Interviewer: How does a binder grip a helical surface where exposed leucines and a phenylalanine lie among acidic side chains? That is the problem posed by this Rsd/AlgQ family anti-sigma factor from Cellvibrionales.

The target sequence: MTDQSEKASIEPIVNLVAQWLEERRLLLARYGDLANVKPFSAQNTMHRESLREFCQAMVDYLSRVHFEVFEKVNQSQNLFSKEKSNNLLGDLTKRVELTTDHFLDFNDKYLATDDLATLTSDLSILGEELAKRFELEDKVIALVRQAISSSDEN

The starting minibinder, 85 residues long: MTLEELIEKVKEGVEGLSPKSKEEFEKVIQKILKAEEFYGPEEKQRFREYVFLRLFAFLYKHEEEFSKEKYEKLAKLIYEWQKEQ

This is the structural model for those sequences.
């Protein structure tokens, strides 16, 4: 059915999506831990460390999506041989990358200050932005899965 | 190459953009320079990836103001810079 060359192409992409979703789950767990703090205290070293660790994980997530996922998915052109799929993938990738500044601005704010007075409000806004980004990422994942299924039929 | 050398090369590539877009580029550069002081020696690769994310987001936002050739050249330059030690 599927020749060895095509199967070898698909397996790295399937593993990559699984790793992507696991990293997202871990990021969301860290977000949830912060979002449940009542209240934040600037004198609490654990609050500041948790925030720093979350920001590091968030930037790492953004980096991994770009360098490990989008670069590799785009290099697998045989999965996206249909012109419509390539145009849609490009548009969705751009829309995902345009969300990046919101998260980096959050990171920069809390790199530069120990003032946590607005952190609860900032986390609420960040959660909404994460949801918007994850919806776009889910559309990329759906395209990748559709391309894998179509490759198996041909 | 150094961060300063990267910024100079990218700045050359954005000279053709509208004055408003060039102003936005300078704001991105100021964010990068401010952030640099908070990355320690063990976080240098994370900082390089941060720089990439900031500059690449700028390129995407202003994609229609670049020729395809110039966009790809700048994107490759930034990508290769973050891969360096």
């Amino acid at each position: 059915m599927t020749d060895q060359s095509e199967k070898a192409s698909i397996e790295p992409i399937v593993n990559l999506v699984a790793q992507w979703l696991e990293e997202r789950r871990l990021l969301l767990a860290r977000y949830g831990d912060l979002a449940n703090v009542k209240p934040f205290s600037a004198q609490n070293t654990m609050h500041r460390e948790s925030l720093r660790e979350f920001c590091q994980a968030m930037v790492d997530y953004l980096s991994r999506v770009h360098f490990e996922v989008f670069e590799k998915v785009n290099q697998s052109q045989n999965l996206f041989s249909k012109e419509k799929s390539n145009n849609l993938l490009g548009d969705l990738t751009k829309r995902v990358e345009l969300t990046t500044d919101h998260f980096l601005d959050f990171n920069d704010k809390y790199l530069a200050t120990d003032d946590l007075a607005t952190l609860t409000s900032d986390l609420s806004i960040l959660g909404e932005e994460l949801a918007k980004r994850f919806e776009l990422e889910d559309k990329v994942i759906a395209l990748v899965r559709q391309a894998i299924s179509s490759s198996d039929e041909n | 190459m150094t961060l300063e050398e990267l910024i100079e090369k990218v700045k050359e590539g954005v000279e053709g953009l509208s004055p408003k877009s060039k102003e936005e580029f300078e704001k991105v550069i100021q964010k990068i320079l401010k952030a640099e002081e908070f990355y320690g020696p063990e976080e240098k690769q994370r900082f390089r990836e941060y720089v990439f994310l900031r500059l690449f987001a700028f390129l995407y936002k202003h994609e229609e103001e670049f020729s395809k050739e110039k966009y790809e050249k700048l994107a490759k330059l930034i990508y290769e810079w973050q891969k360096e030690q």

Designer: It has to cover greasy patches without stranding charges away from water. Every structure and outcome here comes from computation, with nothing measured at the bench. Each design mutates the best binder so far, the template.

Interviewer: The binder's F52, in helix 3, rests against the target's H66 and F67. Is the binder worse after F52W?

Designer: No, it is predicted to bind better, and becomes the template. Tryptophan keeps both neighbours and reaches the target's S63. That coverage may help, although binder residues E49 and Q82 lose touch with F67.

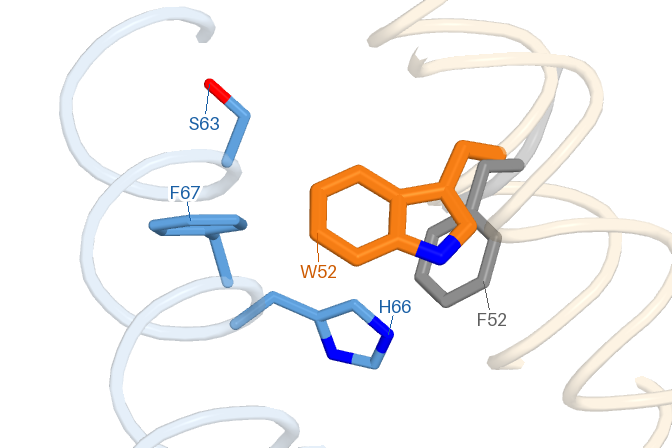
F52W beside target S63, H66 and F67, with the old side chain gray, the new one orange and target residues blue. These views use one predicted model apiece and draw its polar contacts as dashes; the text follows the consensus of the predictions, so the two can differ.

Interviewer: In helix 2, the binder's F38 meets target L111 and A112. Does F38L tend to improve or spoil binding?

Designer: It tends to improve predicted binding, so it is carried forward. Leucine touches the same pair, suggesting that this aliphatic patch needs no aromatic ring. The contacts alone don't explain the gain.

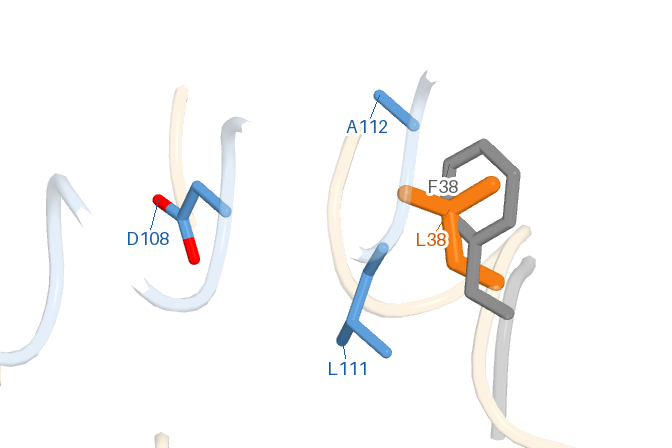
F38L with target D108, L111 and A112.

Interviewer: The binder's Y50, in helix 3, lies against target L104 and D108 and hydrogen-bonds to the latter. Claim: Y50W binds better than the template. Agree or disagree?

Designer: Disagree; it is expected to bind far worse. No reliable bound arrangement emerges, so I can't describe new contacts. Perhaps the larger ring fits poorly and cannot reproduce the hydroxyl's bond.

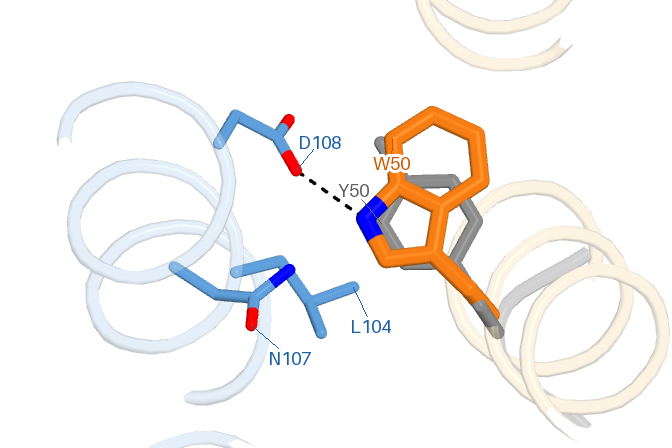
Y50W with target L104, N107 and D108.

Interviewer: Y50H replaces that same hydrogen-bonding tyrosine. Should I prioritize it when choosing binders to make?

Designer: No, predicted binding falls sharply. Histidine only grazes the target's L104 and D108. With both a larger and a smaller ring faring badly, tyrosine's particular reach and hydroxyl probably matter. It stays.

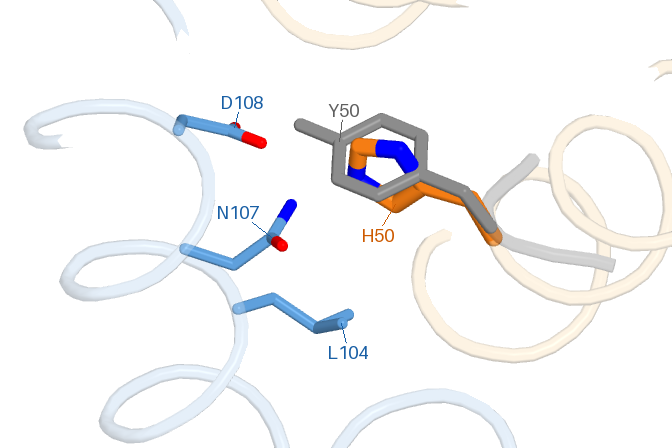
Y50H with target L104, N107 and D108.

Interviewer: In the template, Y60 of helix 3 touches target H66 and E97. Summarise the consequence of Y60V.

Designer: Enhanced binding in the prediction, making this the template. Valine sits against target K94, E97 and L98, and the binder's F56 gains contact with E97. A compact hydrophobe may nestle better between the leucine and the carbon stems of those charged residues.

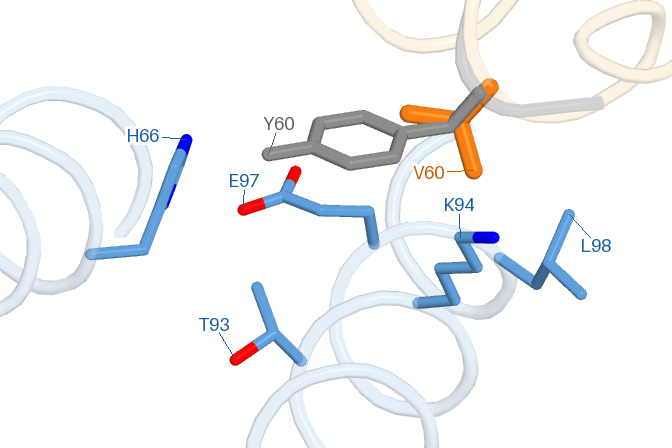
Y60V with target H66, T93, K94, E97 and L98.

Interviewer: The binder's K20, in helix 2, has no lasting contact with the target. Is binding worse after K20E?

Designer: No, it is modelled as about the same, and the template stands. Glutamate finds no regular partner either, which probably explains why reversing the charge matters so little.

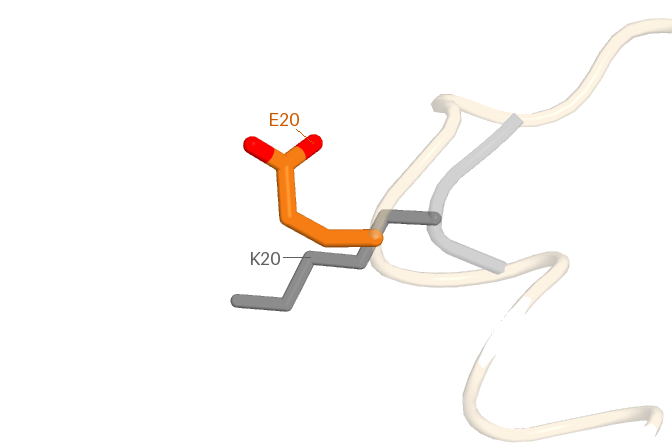
K20E, with no target residue near enough to draw.

Interviewer: One design pairs G40P, in a binder loop without stable target contact, with W52F, whose tryptophan currently touches target S63 and F67. Does the pair improve or spoil binding?

Designer: It improves computed binding, and both mutations enter the template. The restored phenylalanine meets target H66 and F67, and binder residues E49 and Q82 regain F67. Proline doesn't engage the target but might stiffen the loop. Neither mutation can take the credit alone, particularly as tryptophan is favored in the starting background.

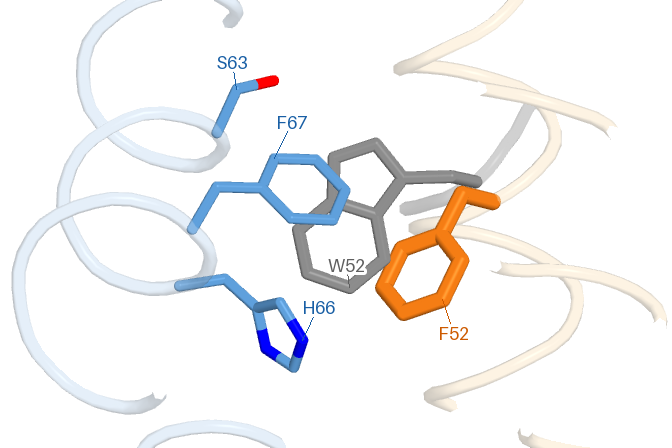
W52F with target S63, H66 and F67.

Interviewer: The binder's R54, in helix 3, forms salt bridges with target D101, D105 and D108. It also lies along L104 and hydrogen-bonds to its backbone. Claim: R54N beats the template. Agree or disagree?

Designer: Disagree; predicted binding is far worse. Asparagine still touches L104 but loses the salt bridges and backbone bond, while the binder's K31 switches from target D105 to D108. A short, neutral amide seems unable to satisfy this acidic cluster.

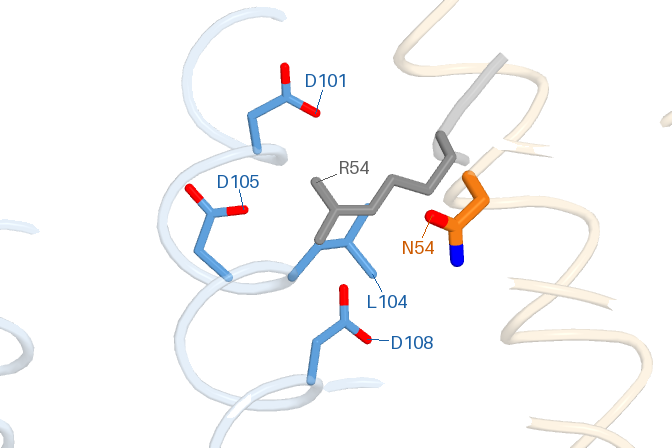
R54N with target D101, L104, D105 and D108.

Interviewer: Next door, the binder's L53 sits against target L62 and L104. Should I prioritize L53V?

Designer: No, deprioritize it; expected binding falls. Valine keeps both leucines and adds target S63, but contacts shift elsewhere, and the binder's Y39 loses its hydrogen bond to target N107. The shorter, branched side chain may change how the helix settles.

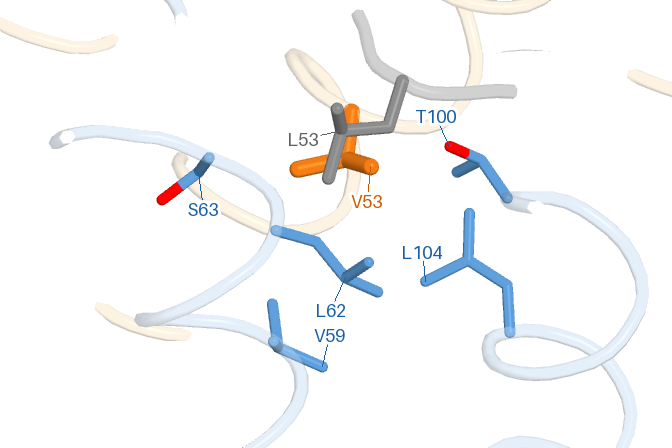
L53V with target V59, L62, S63, T100 and L104.

Interviewer: The binder's E49, in helix 3, touches target S63 and F67, hydrogen-bonds to S63 and sits near the like-charged D60. Summarise the consequence of E49A.

Designer: Essentially unaltered predicted binding, so the template keeps glutamate. Alanine merely brushes S63. Relief from charge repulsion may offset the lost bond and packing.

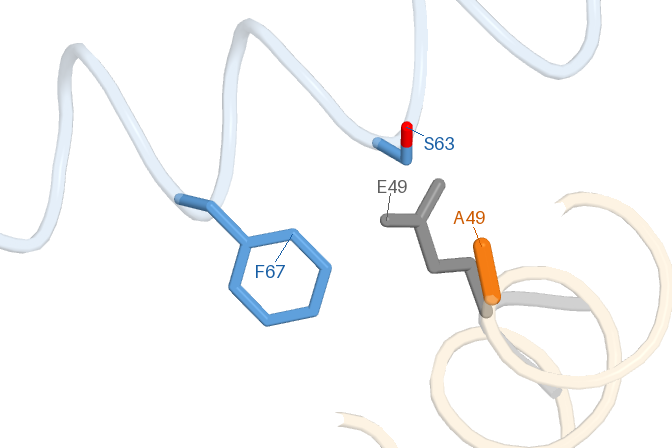
E49A with target S63 and F67.

Interviewer: From helix 4, the binder's Y79 leans on target F67. Is the binder worse after Y79Q?

Designer: Yes, it is predicted to bind far worse. Glutamine hydrogen-bonds to target E71 but leaves F67. A polar bond competing with water is probably poor compensation for aromatic packing.

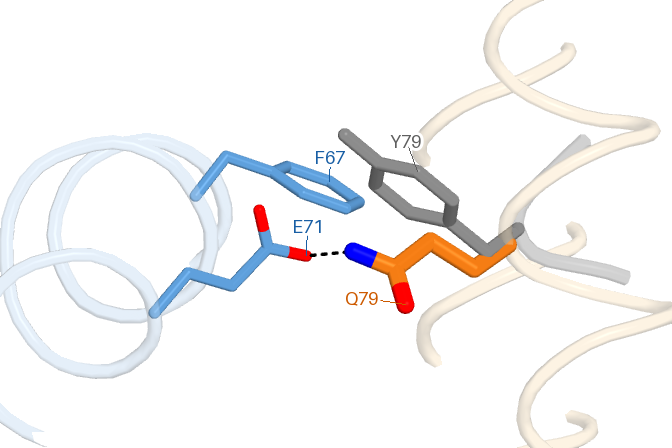
Y79Q with target F67 and E71.

Interviewer: Take E43R with F56M. The binder's loop residue E43 forms a salt bridge with target R52 and a hydrogen bond with target Q56. Its F56, in helix 3, covers target H66 and E97. Does this design improve or spoil binding?

Designer: It badly spoils modelled binding. Arginine still touches Q56 but loses both polar interactions, and could repel R52. Methionine retains only H66. Either mutation could be responsible.

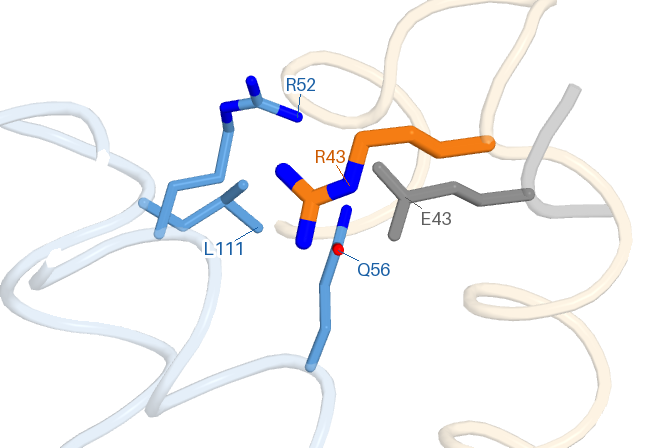
E43R with target R52, Q56 and L111.

Interviewer: L53Y replaces the binder leucine that meets target L62 and L104. Claim: it binds better than the template. Agree or disagree?

Designer: Disagree; computed binding is far worse. Tyrosine contacts target L62, S63, H66, F67 and T100, and hydrogen-bonds to the backbone of L62 and S63. Yet it leaves L104, and binder residues Y39, E43 and R46 lose contacts. Alongside valine's result, this suggests a space suited to leucine's shape.

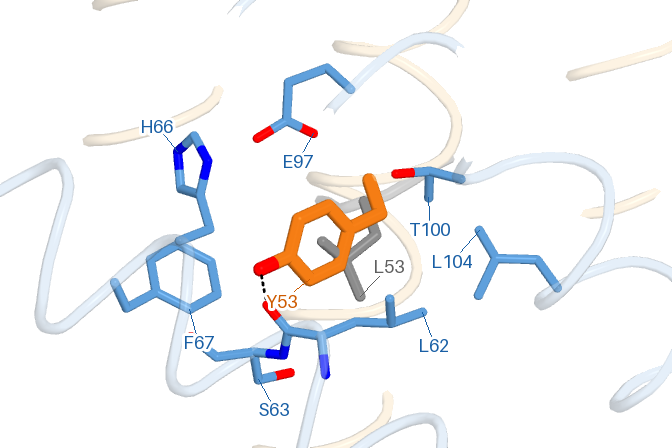
L53Y with target L62, S63, H66, F67, E97, T100 and L104.

Interviewer: E49D with R54G changes both the binder glutamate beside target S63 and F67 and the arginine bridging the target's aspartates. Should I prioritize it?

Designer: No, predicted binding drops steeply. The new aspartate touches S63 and F67 without the hydrogen bond, while glycine scarcely reaches target L104 and forms no salt bridges. Losing arginine could suffice, given R54N, but E49D's share is unknown.

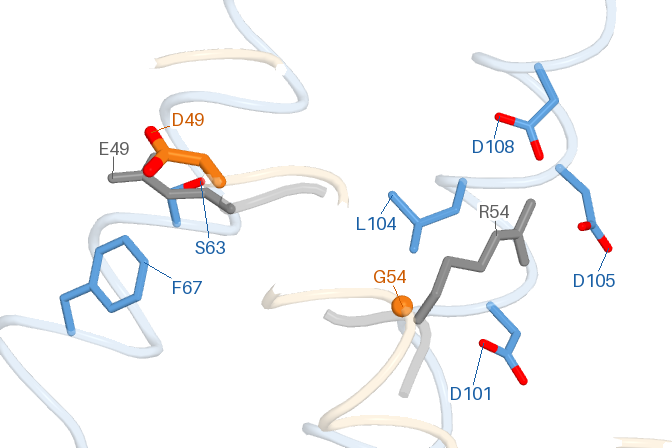
E49D and R54G with target S63, F67, D101, L104, D105 and D108.

Interviewer: The binder's R46, in helix 3, lies against target Q56 and V59 and pairs with D60, while its R54 spans the aspartate cluster. Summarise the consequence of R46P with R54K.

Designer: Greatly reduced binding, as modelled. Proline loses the salt bridge, hardly meets V59 and may disturb the helix. Lysine touches target L104 but bridges only to D108, suggesting that charge alone cannot reproduce arginine's network. The two effects can't be separated.

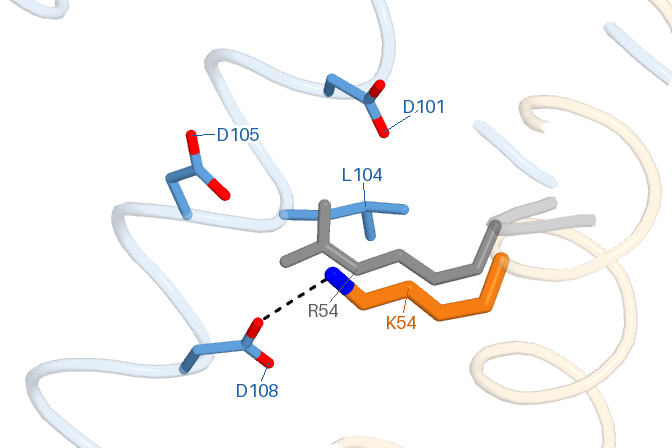
R54K with target D101, L104, D105 and D108.

Interviewer: F56M alone replaces the binder's ring over target H66 and E97. Does it bind worse than the template?

Designer: Yes, far worse in the prediction. Methionine keeps H66 but loses E97, and the binder's E49 loses its bond to target S63. A flat, rigid ring probably supports this region better. This mutation could account for the loss seen with E43R, leaving that charge reversal's own effect unresolved.

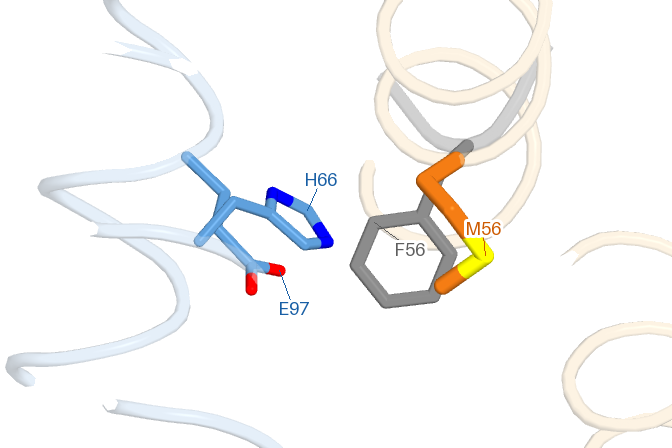
F56M with target H66 and E97.

Interviewer: Which design comes out best overall?

Designer: The template carrying F38L, G40P and Y60V, with position 52 back to phenylalanine. It is predicted to bind far better than the start, with a confidently modelled interface.

Its sequence: MTLEELIEKVKEGVEGLSPKSKEEFEKVIQKILKAEELYPPEEKQRFREYVFLRLFAFLVKHEEEFSKEKYEKLAKLIYEWQKEQ

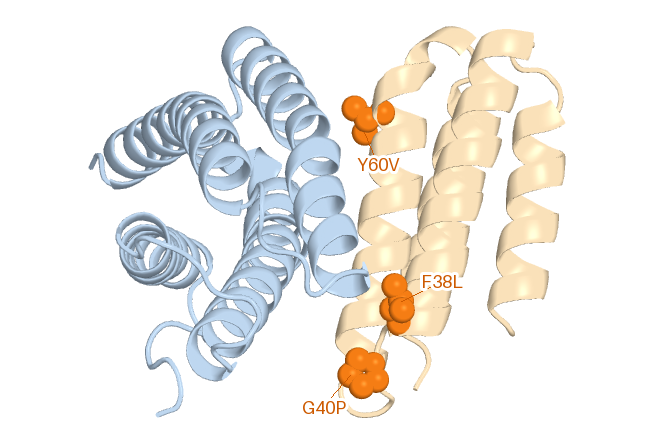
The final complex, with the target pale blue, the binder pale orange and side chains that differ from the start as orange spheres.

Interviewer: What does this target want from a binder?

Designer: The predictions favor an interface carried by helix 3: arginine at 54 for the target's aspartate cluster, tyrosine at 50 for L104 and D108, leucine at 53 for L62 and L104, and phenylalanine at 56 for H66 and E97. They also favor aromatics at binder positions 52 and 79 around target F67, and smaller aliphatic residues at 38 and 60. The binder's E43 and R46 complement target charges, though their contributions, like P40's, are never isolated.

Binder positions 20 and 49 tolerate the single mutations tried. What the predictions discourage is resizing 50 or 53, removing the rings at 56 or 79, and giving up the arginine at 54.